A binder for the MoaD/ThiS family protein from Burkholderia has to cover a site made largely of β-strands and loops, where aliphatic and aromatic side chains lie among hydroxyl groups, acids and exposed backbone. The chemical problem is to bury the greasy surface without crowding it or leaving polar groups stripped of water and without a partner.

The target sequence: MPTLILSAQLAALANGQLQLERDEQSIDEICRGLTAAYPALTAAILDAHGRISPFVGVFVDGGQIDPAADRHMALPRTSVVTLISAVAGG

The starting design, a minibinder of 87 residues: SEAFKKIAIKILQMTEGAEGATPLPKLVKSPKIFRRLQREVKKIAKELGLTKTDARSAENLLKNFFRFLRDLVKLMRRLAKGEVSHN

Structure prediction before any mutation:
Amino acid sequence: MPTLILSAQLAALANGQLQLERDEQSIDEICRGLTAAYPALTAAILDAHGRISPFVGVFVDGGQIDPAADRHMALPRTSVVTLISAVAGG
Amino acid sequence: SEAFKKIAIKILQMTEGAEGATPLPKLVKSPKIFRRLQREVKKIAKELGLTKTDARSAENLLKNFFRFLRDLVKLMRRLAKGEVSHN
């Protein structure tokens, strides 16, 4: 299961969880799943089209990805996906 | 790995603290702050017993996070100029 690591500001919008275990296989699928499970979090990180805002950094294991271009990239079950919002409310 | 998840959390905490202490444009131009954070990442990687691969991934996370912030500052400046440059 891919693990989602959240900054403290984003974790506050996911019931204080710094770490979320996900069962999705791509960024696109994670975004859809988060919309159902954590609407406050998705409101902070997604735009009106359900895509990750350019003000949010997305990293897989340490490599930065482009969430638009790589939205369907396969995420191995051992993936650690880190989400960073640059300063409060972006 | 569980050790990598722990250091990723620590990296986010350290960078979030640095963002709160230093305005973003100054932060991304500060080699002293970046080198200090690099030393902390290496220290934590050693303390957690990260594999060579996971330690490299942790260092890359910090480096690429700063690259993202630098690119974001550039984007924000372009947007501000577009809002001021009325055409």

All structures and binding outcomes here are computed predictions, with no measured affinities behind them. The starting design met the target through helices 1 and 4. Each variant made one or two replacements in the running best and was compared with it. Residues belong to the binder unless they are identified as the target's.

The first variant, F68I, changed a helix 4 phenylalanine that lay against target V56, G57 and F59. It was expected to hurt binding severely, and the starting design stayed. With isoleucine there, the binder could not be placed on the target with any confidence. Glycine leaves a strand's backbone exposed, and a flat ring probably covered that spot in a way that a shorter, branched side chain could not.

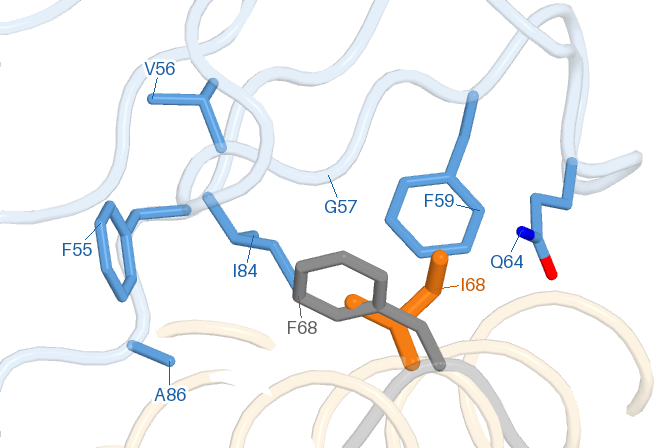
F68I near target F55, V56, G57 and F59, with the old side chain in gray, the new one in orange and target residues in blue. Here and below, any dashes link polar atoms that lie close in one sampled model; the description keeps to bonds found in a majority of the models.

One turn along the helix, L72A shortened a leucine that touched target F55 and A86. This was expected to help, and it became the running best. The alanine only grazed those two residues, but F68 and L75 now reached target F55, and L69 reached target A86. The leucine may have been propping the helix away from the surface, so that trimming it let its neighbors settle.

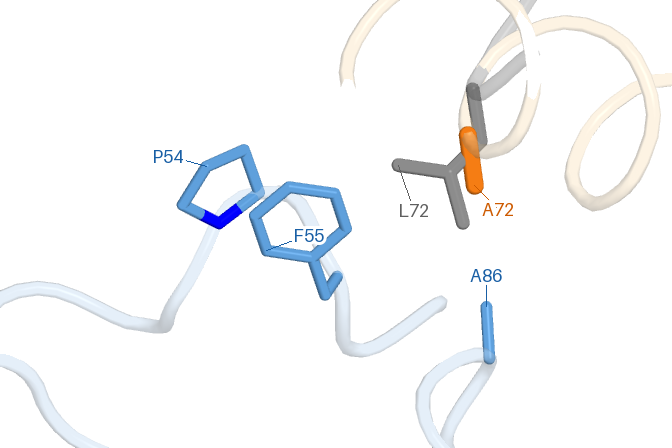
L72A beside target P54, F55 and A86.

F68S replaced a ring that by now contacted target F55, V56, G57, F59, I84 and A86. The expected harm was large, and F68 was kept. Again no reliable bound arrangement emerged. Since both a branched hydrocarbon and a small polar group fared so poorly, the position seemed to need the size and shape of the ring as well as its hydrophobicity.

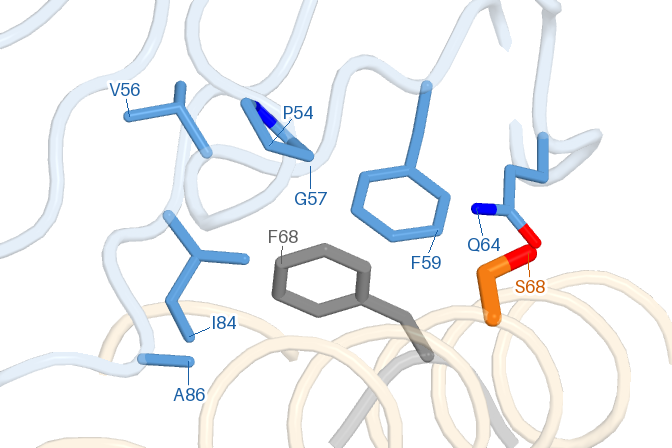
F68S, overlaid on the earlier design's pose, with target V56, G57, F59, I84 and A86.

Earlier in helix 4, S57N altered a serine that just brushed target G62. The replacement was expected to make little difference and was not carried forward. Asparagine came near target D61 as well as G62, but both contacts were faint, as might be expected of a polar residue that stays mostly in water at the rim.

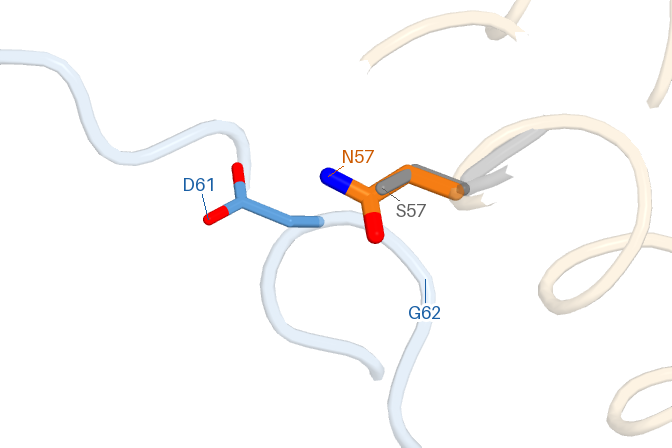
S57N with target D61 and G62.

On helix 1, L12Y replaced a leucine nestled among target I5, L6, S7, T82 and I84. Tyrosine was expected to hurt greatly, so leucine remained. The new residue kept all those contacts and added a hydrogen bond to the backbone of target L83, while E16 stopped packing against target S7. The contacts alone hardly explain so large a penalty, though the ring may have been too bulky for the space.

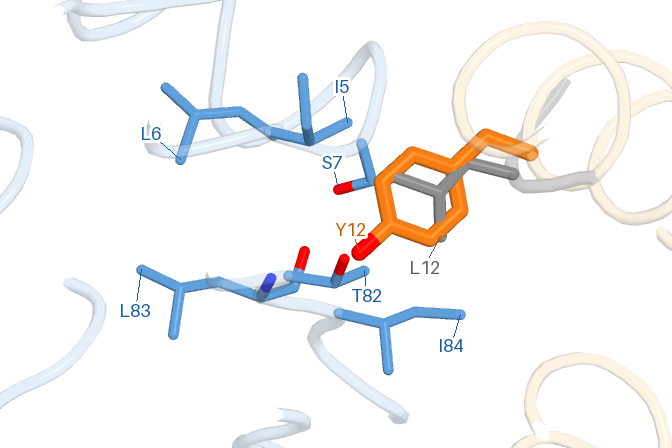
L12Y among target I5, L6, S7, T82, L83 and I84.

Further along helix 1, E19M exchanged a glutamate that only skimmed target S85 and A88. The change was expected to help and joined the running best. Methionine rested against target A86, and E16 gained a contact with target Q9. A flexible, nonpolar chain plausibly suited this uncharged loop better than a carboxylate, which is costly to take out of water.

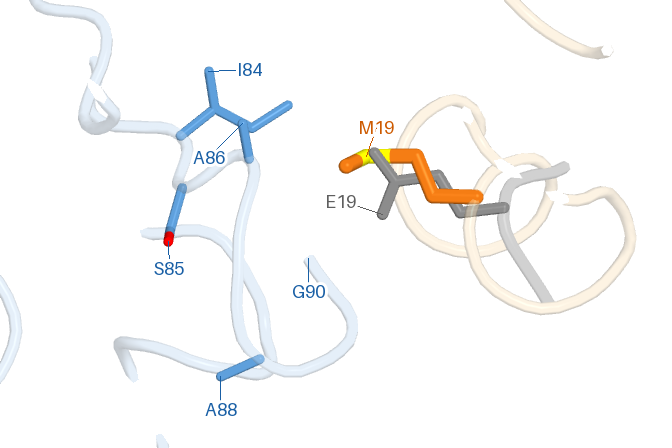
E19M near target I84, S85, A86 and A88.

A8K/F65Y changed both helices. The binder's A8 had lightly touched target I5 and T82, while F65 had leaned on target F59, T82 and I84. Together the replacements were expected to hurt, and neither was kept. K8 made only glancing contacts with target I5, D61 and V80, and Y65 retained just target F59. F4 lost target D61 and V80, although F68 gained target Q64. Either a charge or a hydroxyl could have been awkward near this nonpolar surface, but their effects could not be separated.

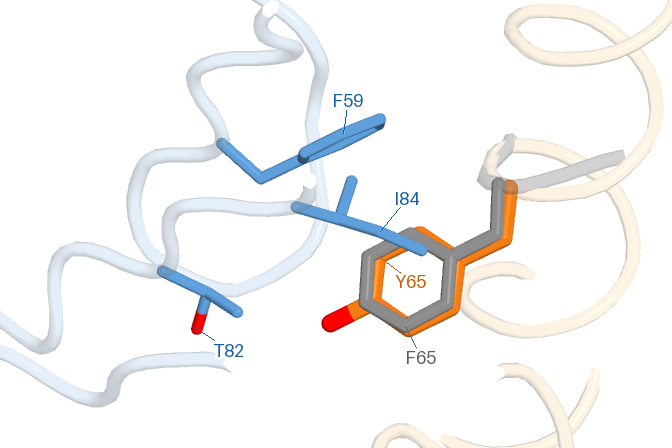
F65Y with target F59, T82 and I84.

In F4K/L61H, the outgoing phenylalanine had covered target D61 and V80, and the leucine had met target F59 and G62. Predicted binding was about the same, so the running best stood. K4 had no lasting contact, and H61 kept only target G62. Elsewhere, K5 lost target V80 and E16 lost its packing with target Q9, while I9, M19 and F68 gained target Q19, I84 and Q64, respectively. The gains may have offset the losses, or the two original side chains may have contributed little.

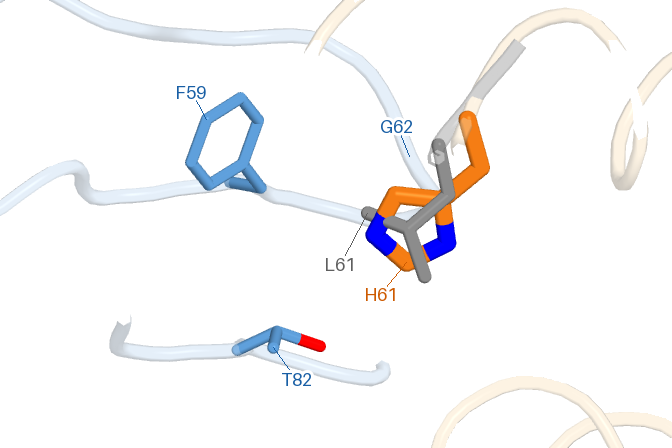
L61H beside target F59, G62 and T82.

F65I changed only the phenylalanine that spanned target F59, T82 and I84. It was expected to help, and isoleucine was carried forward. I65 touched target F59 alone, while F68 lost target I84 and E16 no longer packed against target Q9. These losses do not explain the improvement. Perhaps the smaller residue fitted with less strain, as suspected at position 72.

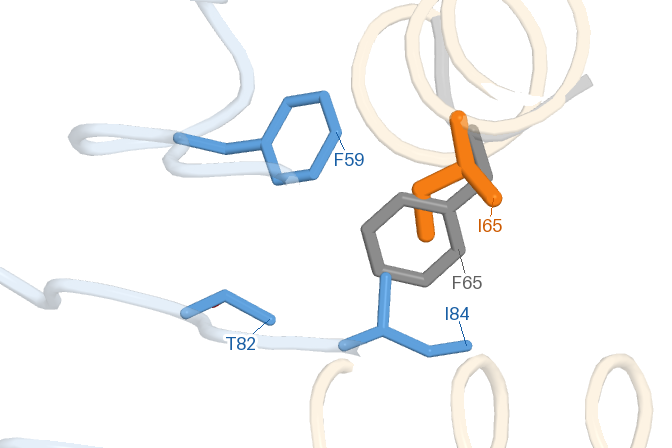
F65I with target F59, T82 and I84.

A8T enlarged the helix 1 alanine that lay just within reach of target I5 and T82. It was expected neither to help nor to hurt, and the running best was unchanged. Threonine made fuller contact with both residues, and K5 reached target I5. There was apparently room for it, although partly burying a hydroxyl may have cost as much as the packing returned.

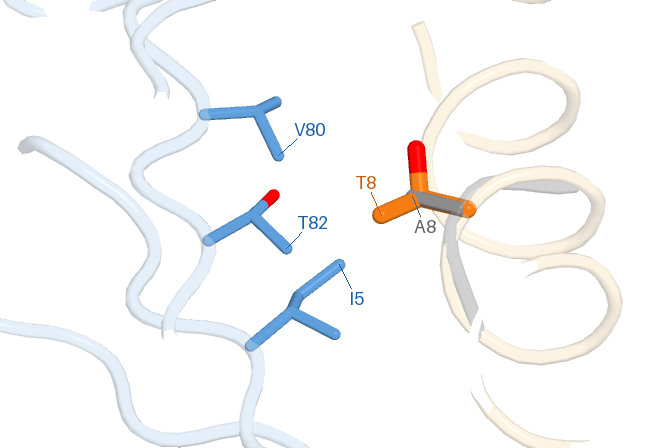
The binder's A8T near target I5, V80 and T82.

I9W/E16F put two aromatic residues on helix 1. I9 had touched target I5. E16 had lain against target S7 and A8, forming hydrogen bonds to target S7 and to the backbone of target A8 and Q9. The pair was expected to hurt and was set aside. W9 contacted target I5 and L18, F16 contacted target A8 and Q9, and F68 regained target I84. The glutamate's hydrogen bonds were gone, but poor accommodation of either large ring could also have been responsible.

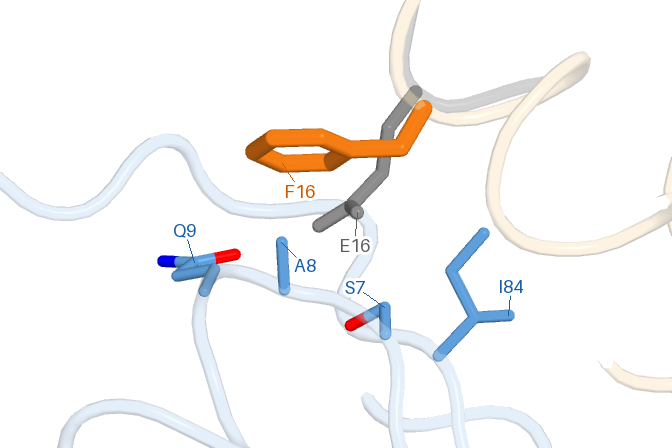
E16F beside target S7, A8, Q9 and I84.

K10R replaced a helix 1 lysine that had no persistent contact with the target. No appreciable effect was expected, and lysine stayed. Arginine found no partner either, so the variant probably just exchanged one solvent-facing positive charge for another.

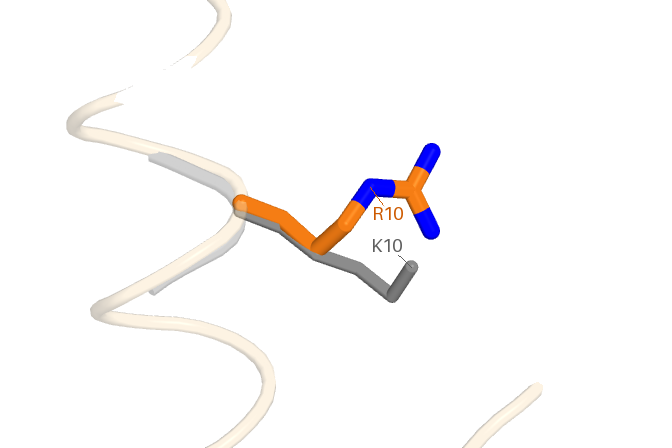
K10R, with no target residue close enough to be drawn.

G20A/L79Y combined a helix 1 glycine that lacked any stable target contact with a helix 4 leucine that rested on target F55. Expected binding hardly moved, and neither replacement was retained. A20 grazed target G90, and Y79 lay against target F55 as leucine had. This end of the interface seemed able to accept a larger side chain without profiting from it.

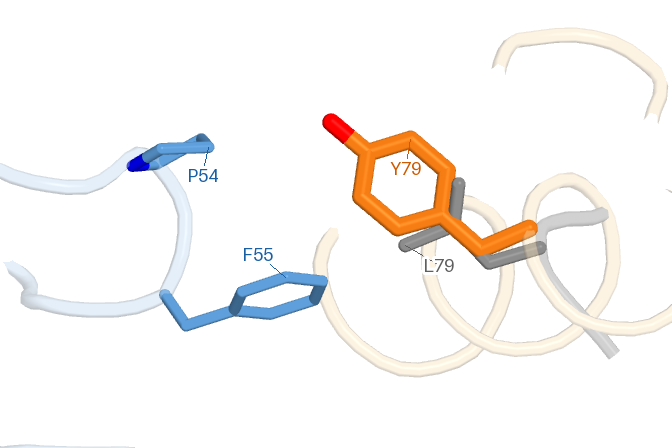
L79Y with target P54 and F55.

M19W/I65F enlarged the methionine on target A86 and returned phenylalanine to the position where isoleucine met target F59. This combination was expected to hurt, leaving M19 and I65 in place. W19 spread across target S85, A86, V87 and A88, F65 again touched target F59, T82 and I84, and F68 recovered target I84. However, T15 lost target I84, and E16 lost its hydrogen bond to target S7. Undoing the favorable F65I likely accounted for some of the decline, so tryptophan's own effect remained uncertain.

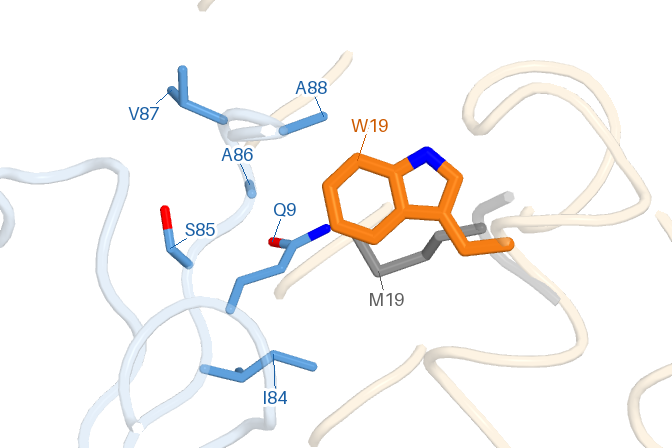
M19W along target I84, S85, A86, V87 and A88.

A8T/H86L revisited the alanine that skimmed target I5 and T82, and also replaced a loop histidine with no regular target contact. The two together were expected to help, and both entered the running best. T8 sat against target I5 and T82, while L86 brushed target P54 and F55. K5 gained target I5, and A72 closed onto target F55. Because A8T alone had been neutral, the benefit probably came from H86L or from the combination. Leucine may have suited the nearby nonpolar patch, though its faint contacts offer only a partial explanation.

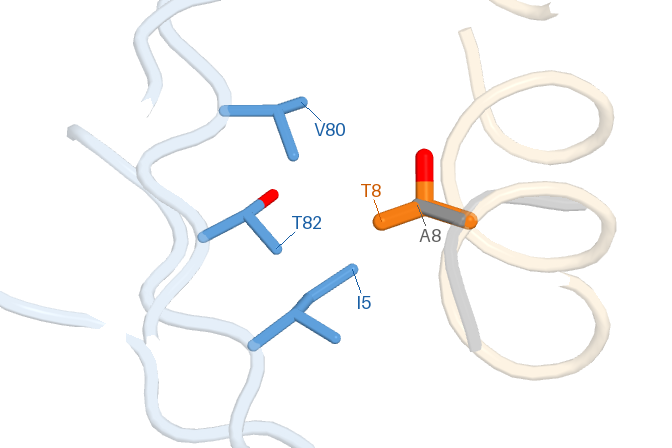
The binder's A8T with target I5, V80 and T82.

T8S removed a methyl group from the threonine touching target I5 and T82. The prediction was essentially unchanged, and threonine was kept. Serine held on to target I5 only, K5 lost that same residue, and I9 picked up target L18. The methyl group's packing appeared to be worth little.

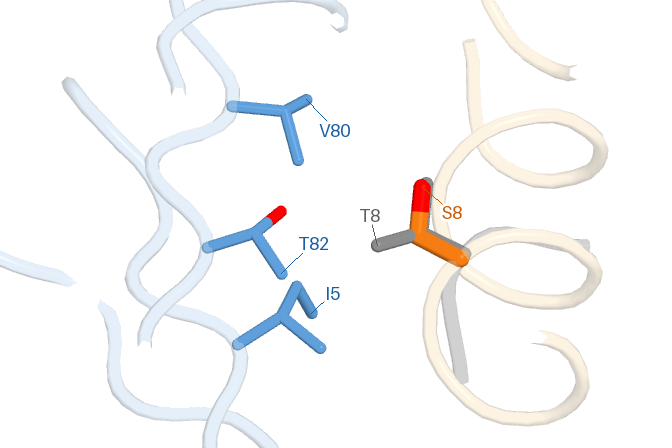
T8S near target I5, V80 and T82.

T8L put a larger, wholly nonpolar residue in place of the same threonine over target I5 and T82. This too was expected to leave binding much as it was, so T8 remained. Leucine contacted target V80 and T82, and I9 again reached target L18. With alanine, serine, threonine and leucine behaving alike in single replacements, position 8 looked tolerant of modest, uncharged side chains.

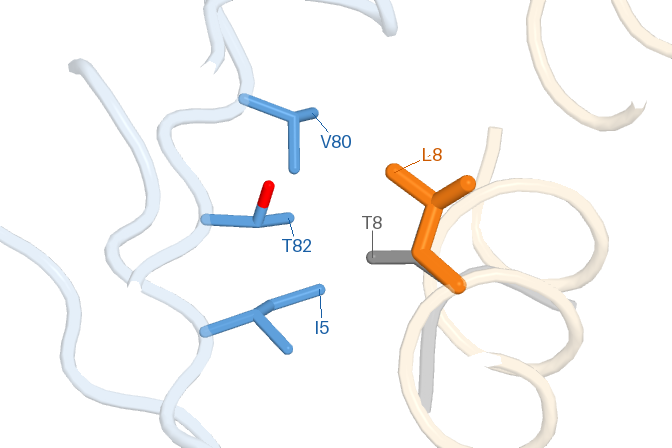
T8L beside target I5, V80 and T82.

E16L replaced the glutamate that packed against target S7 and A8 and hydrogen-bonded to target S7 and the backbone of target A8 and Q9. Neither help nor harm was expected, and glutamate stayed. Leucine lay against target S7, A8, Q9 and I84, while N60 took over from L61 in touching target G62. Nonpolar packing apparently compensated for the hydrogen bonds, which suggests that their loss was not enough to explain the result of I9W/E16F.

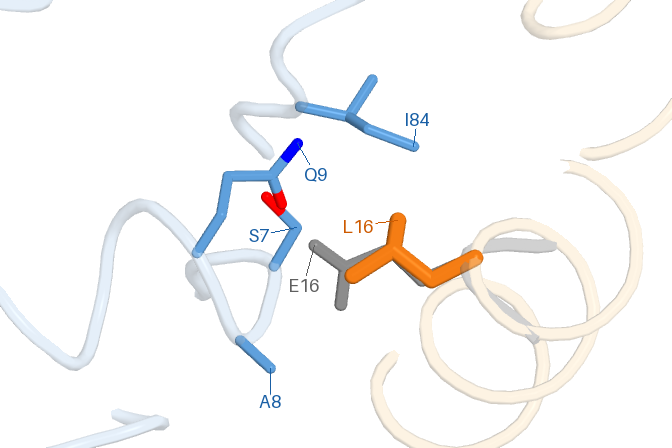
E16L with target S7, A8, Q9 and I84.

L61Y changed the helix 4 leucine that met target F59 and G62. Tyrosine was expected to hurt and was not adopted. It kept both contacts and added packing and a hydrogen bond with target T82. F68 gained target Q64, but N64 lost that contact and A72 parted from target F55. Since the smaller histidine had been tolerated alongside F4K, tyrosine's length may have shifted the helix at a cost that one hydrogen bond could not repay.

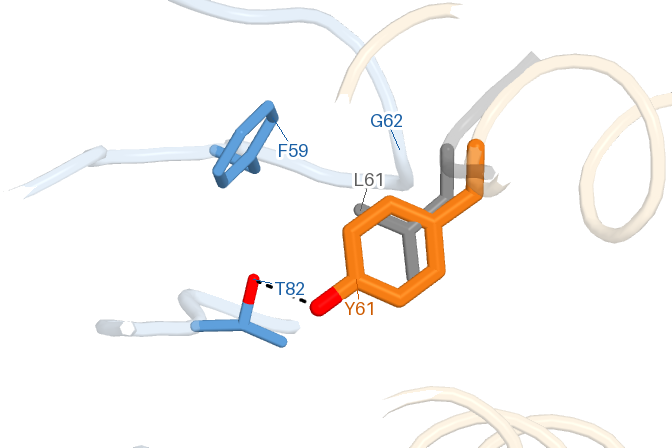
L61Y near target F59, G62 and T82.

The best design overall carried A8T/E19M/F65I/L72A/H86L. It was predicted to bind far better than the starting design, and its interface was modelled with confidence.

Its sequence: SEAFKKITIKILQMTEGAMGATPLPKLVKSPKIFRRLQREVKKIAKELGLTKTDARSAENLLKNIFRFLRDAVKLMRRLAKGEVSLN

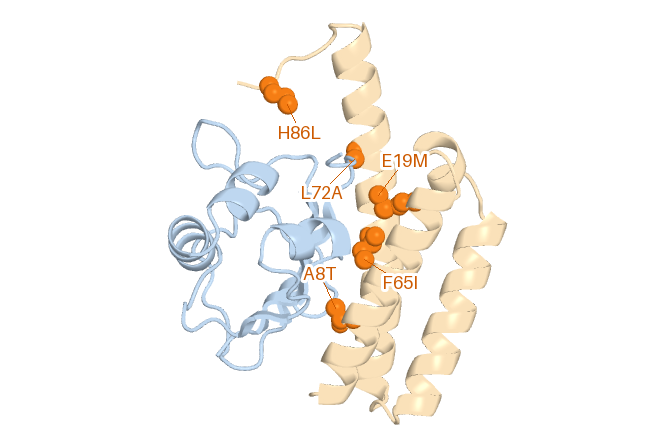
The whole final complex, with the target in pale blue, the binder in pale orange and the side chains that differ from the start as orange spheres.

Against this target, the predictions favored two hydrophobic anchors: phenylalanine at binder position 68, lying over target G57 between target F55 and F59, and leucine at position 12, among target I5, T82 and I84. Around F68 they preferred compact nonpolar residues, with isoleucine at 65 and alanine at 72, while L69, L75, M76 and L79 covered the patch formed by target F55 and A86. At the edges they favored methionine at 19 and, at least alongside T8, leucine at 86. Position 16 accepted either hydrogen-bonding glutamate or nonpolar leucine, and position 8 took several uncharged residues. K5 kept a salt bridge to target E21 and a hydrogen bond to target T3, and N64 bonded to the backbone of target G62, but neither position was varied.

The predictions argued most strongly against giving up the ring at 68 or placing tyrosine at 12. They also disfavored tyrosine at 61, phenylalanine at 65, and the pairs A8K/F65Y and I9W/E16F. Extra bulk often added contacts without improving expected binding, so the favored side chains were those that appeared to leave both helices room to sit close to the target.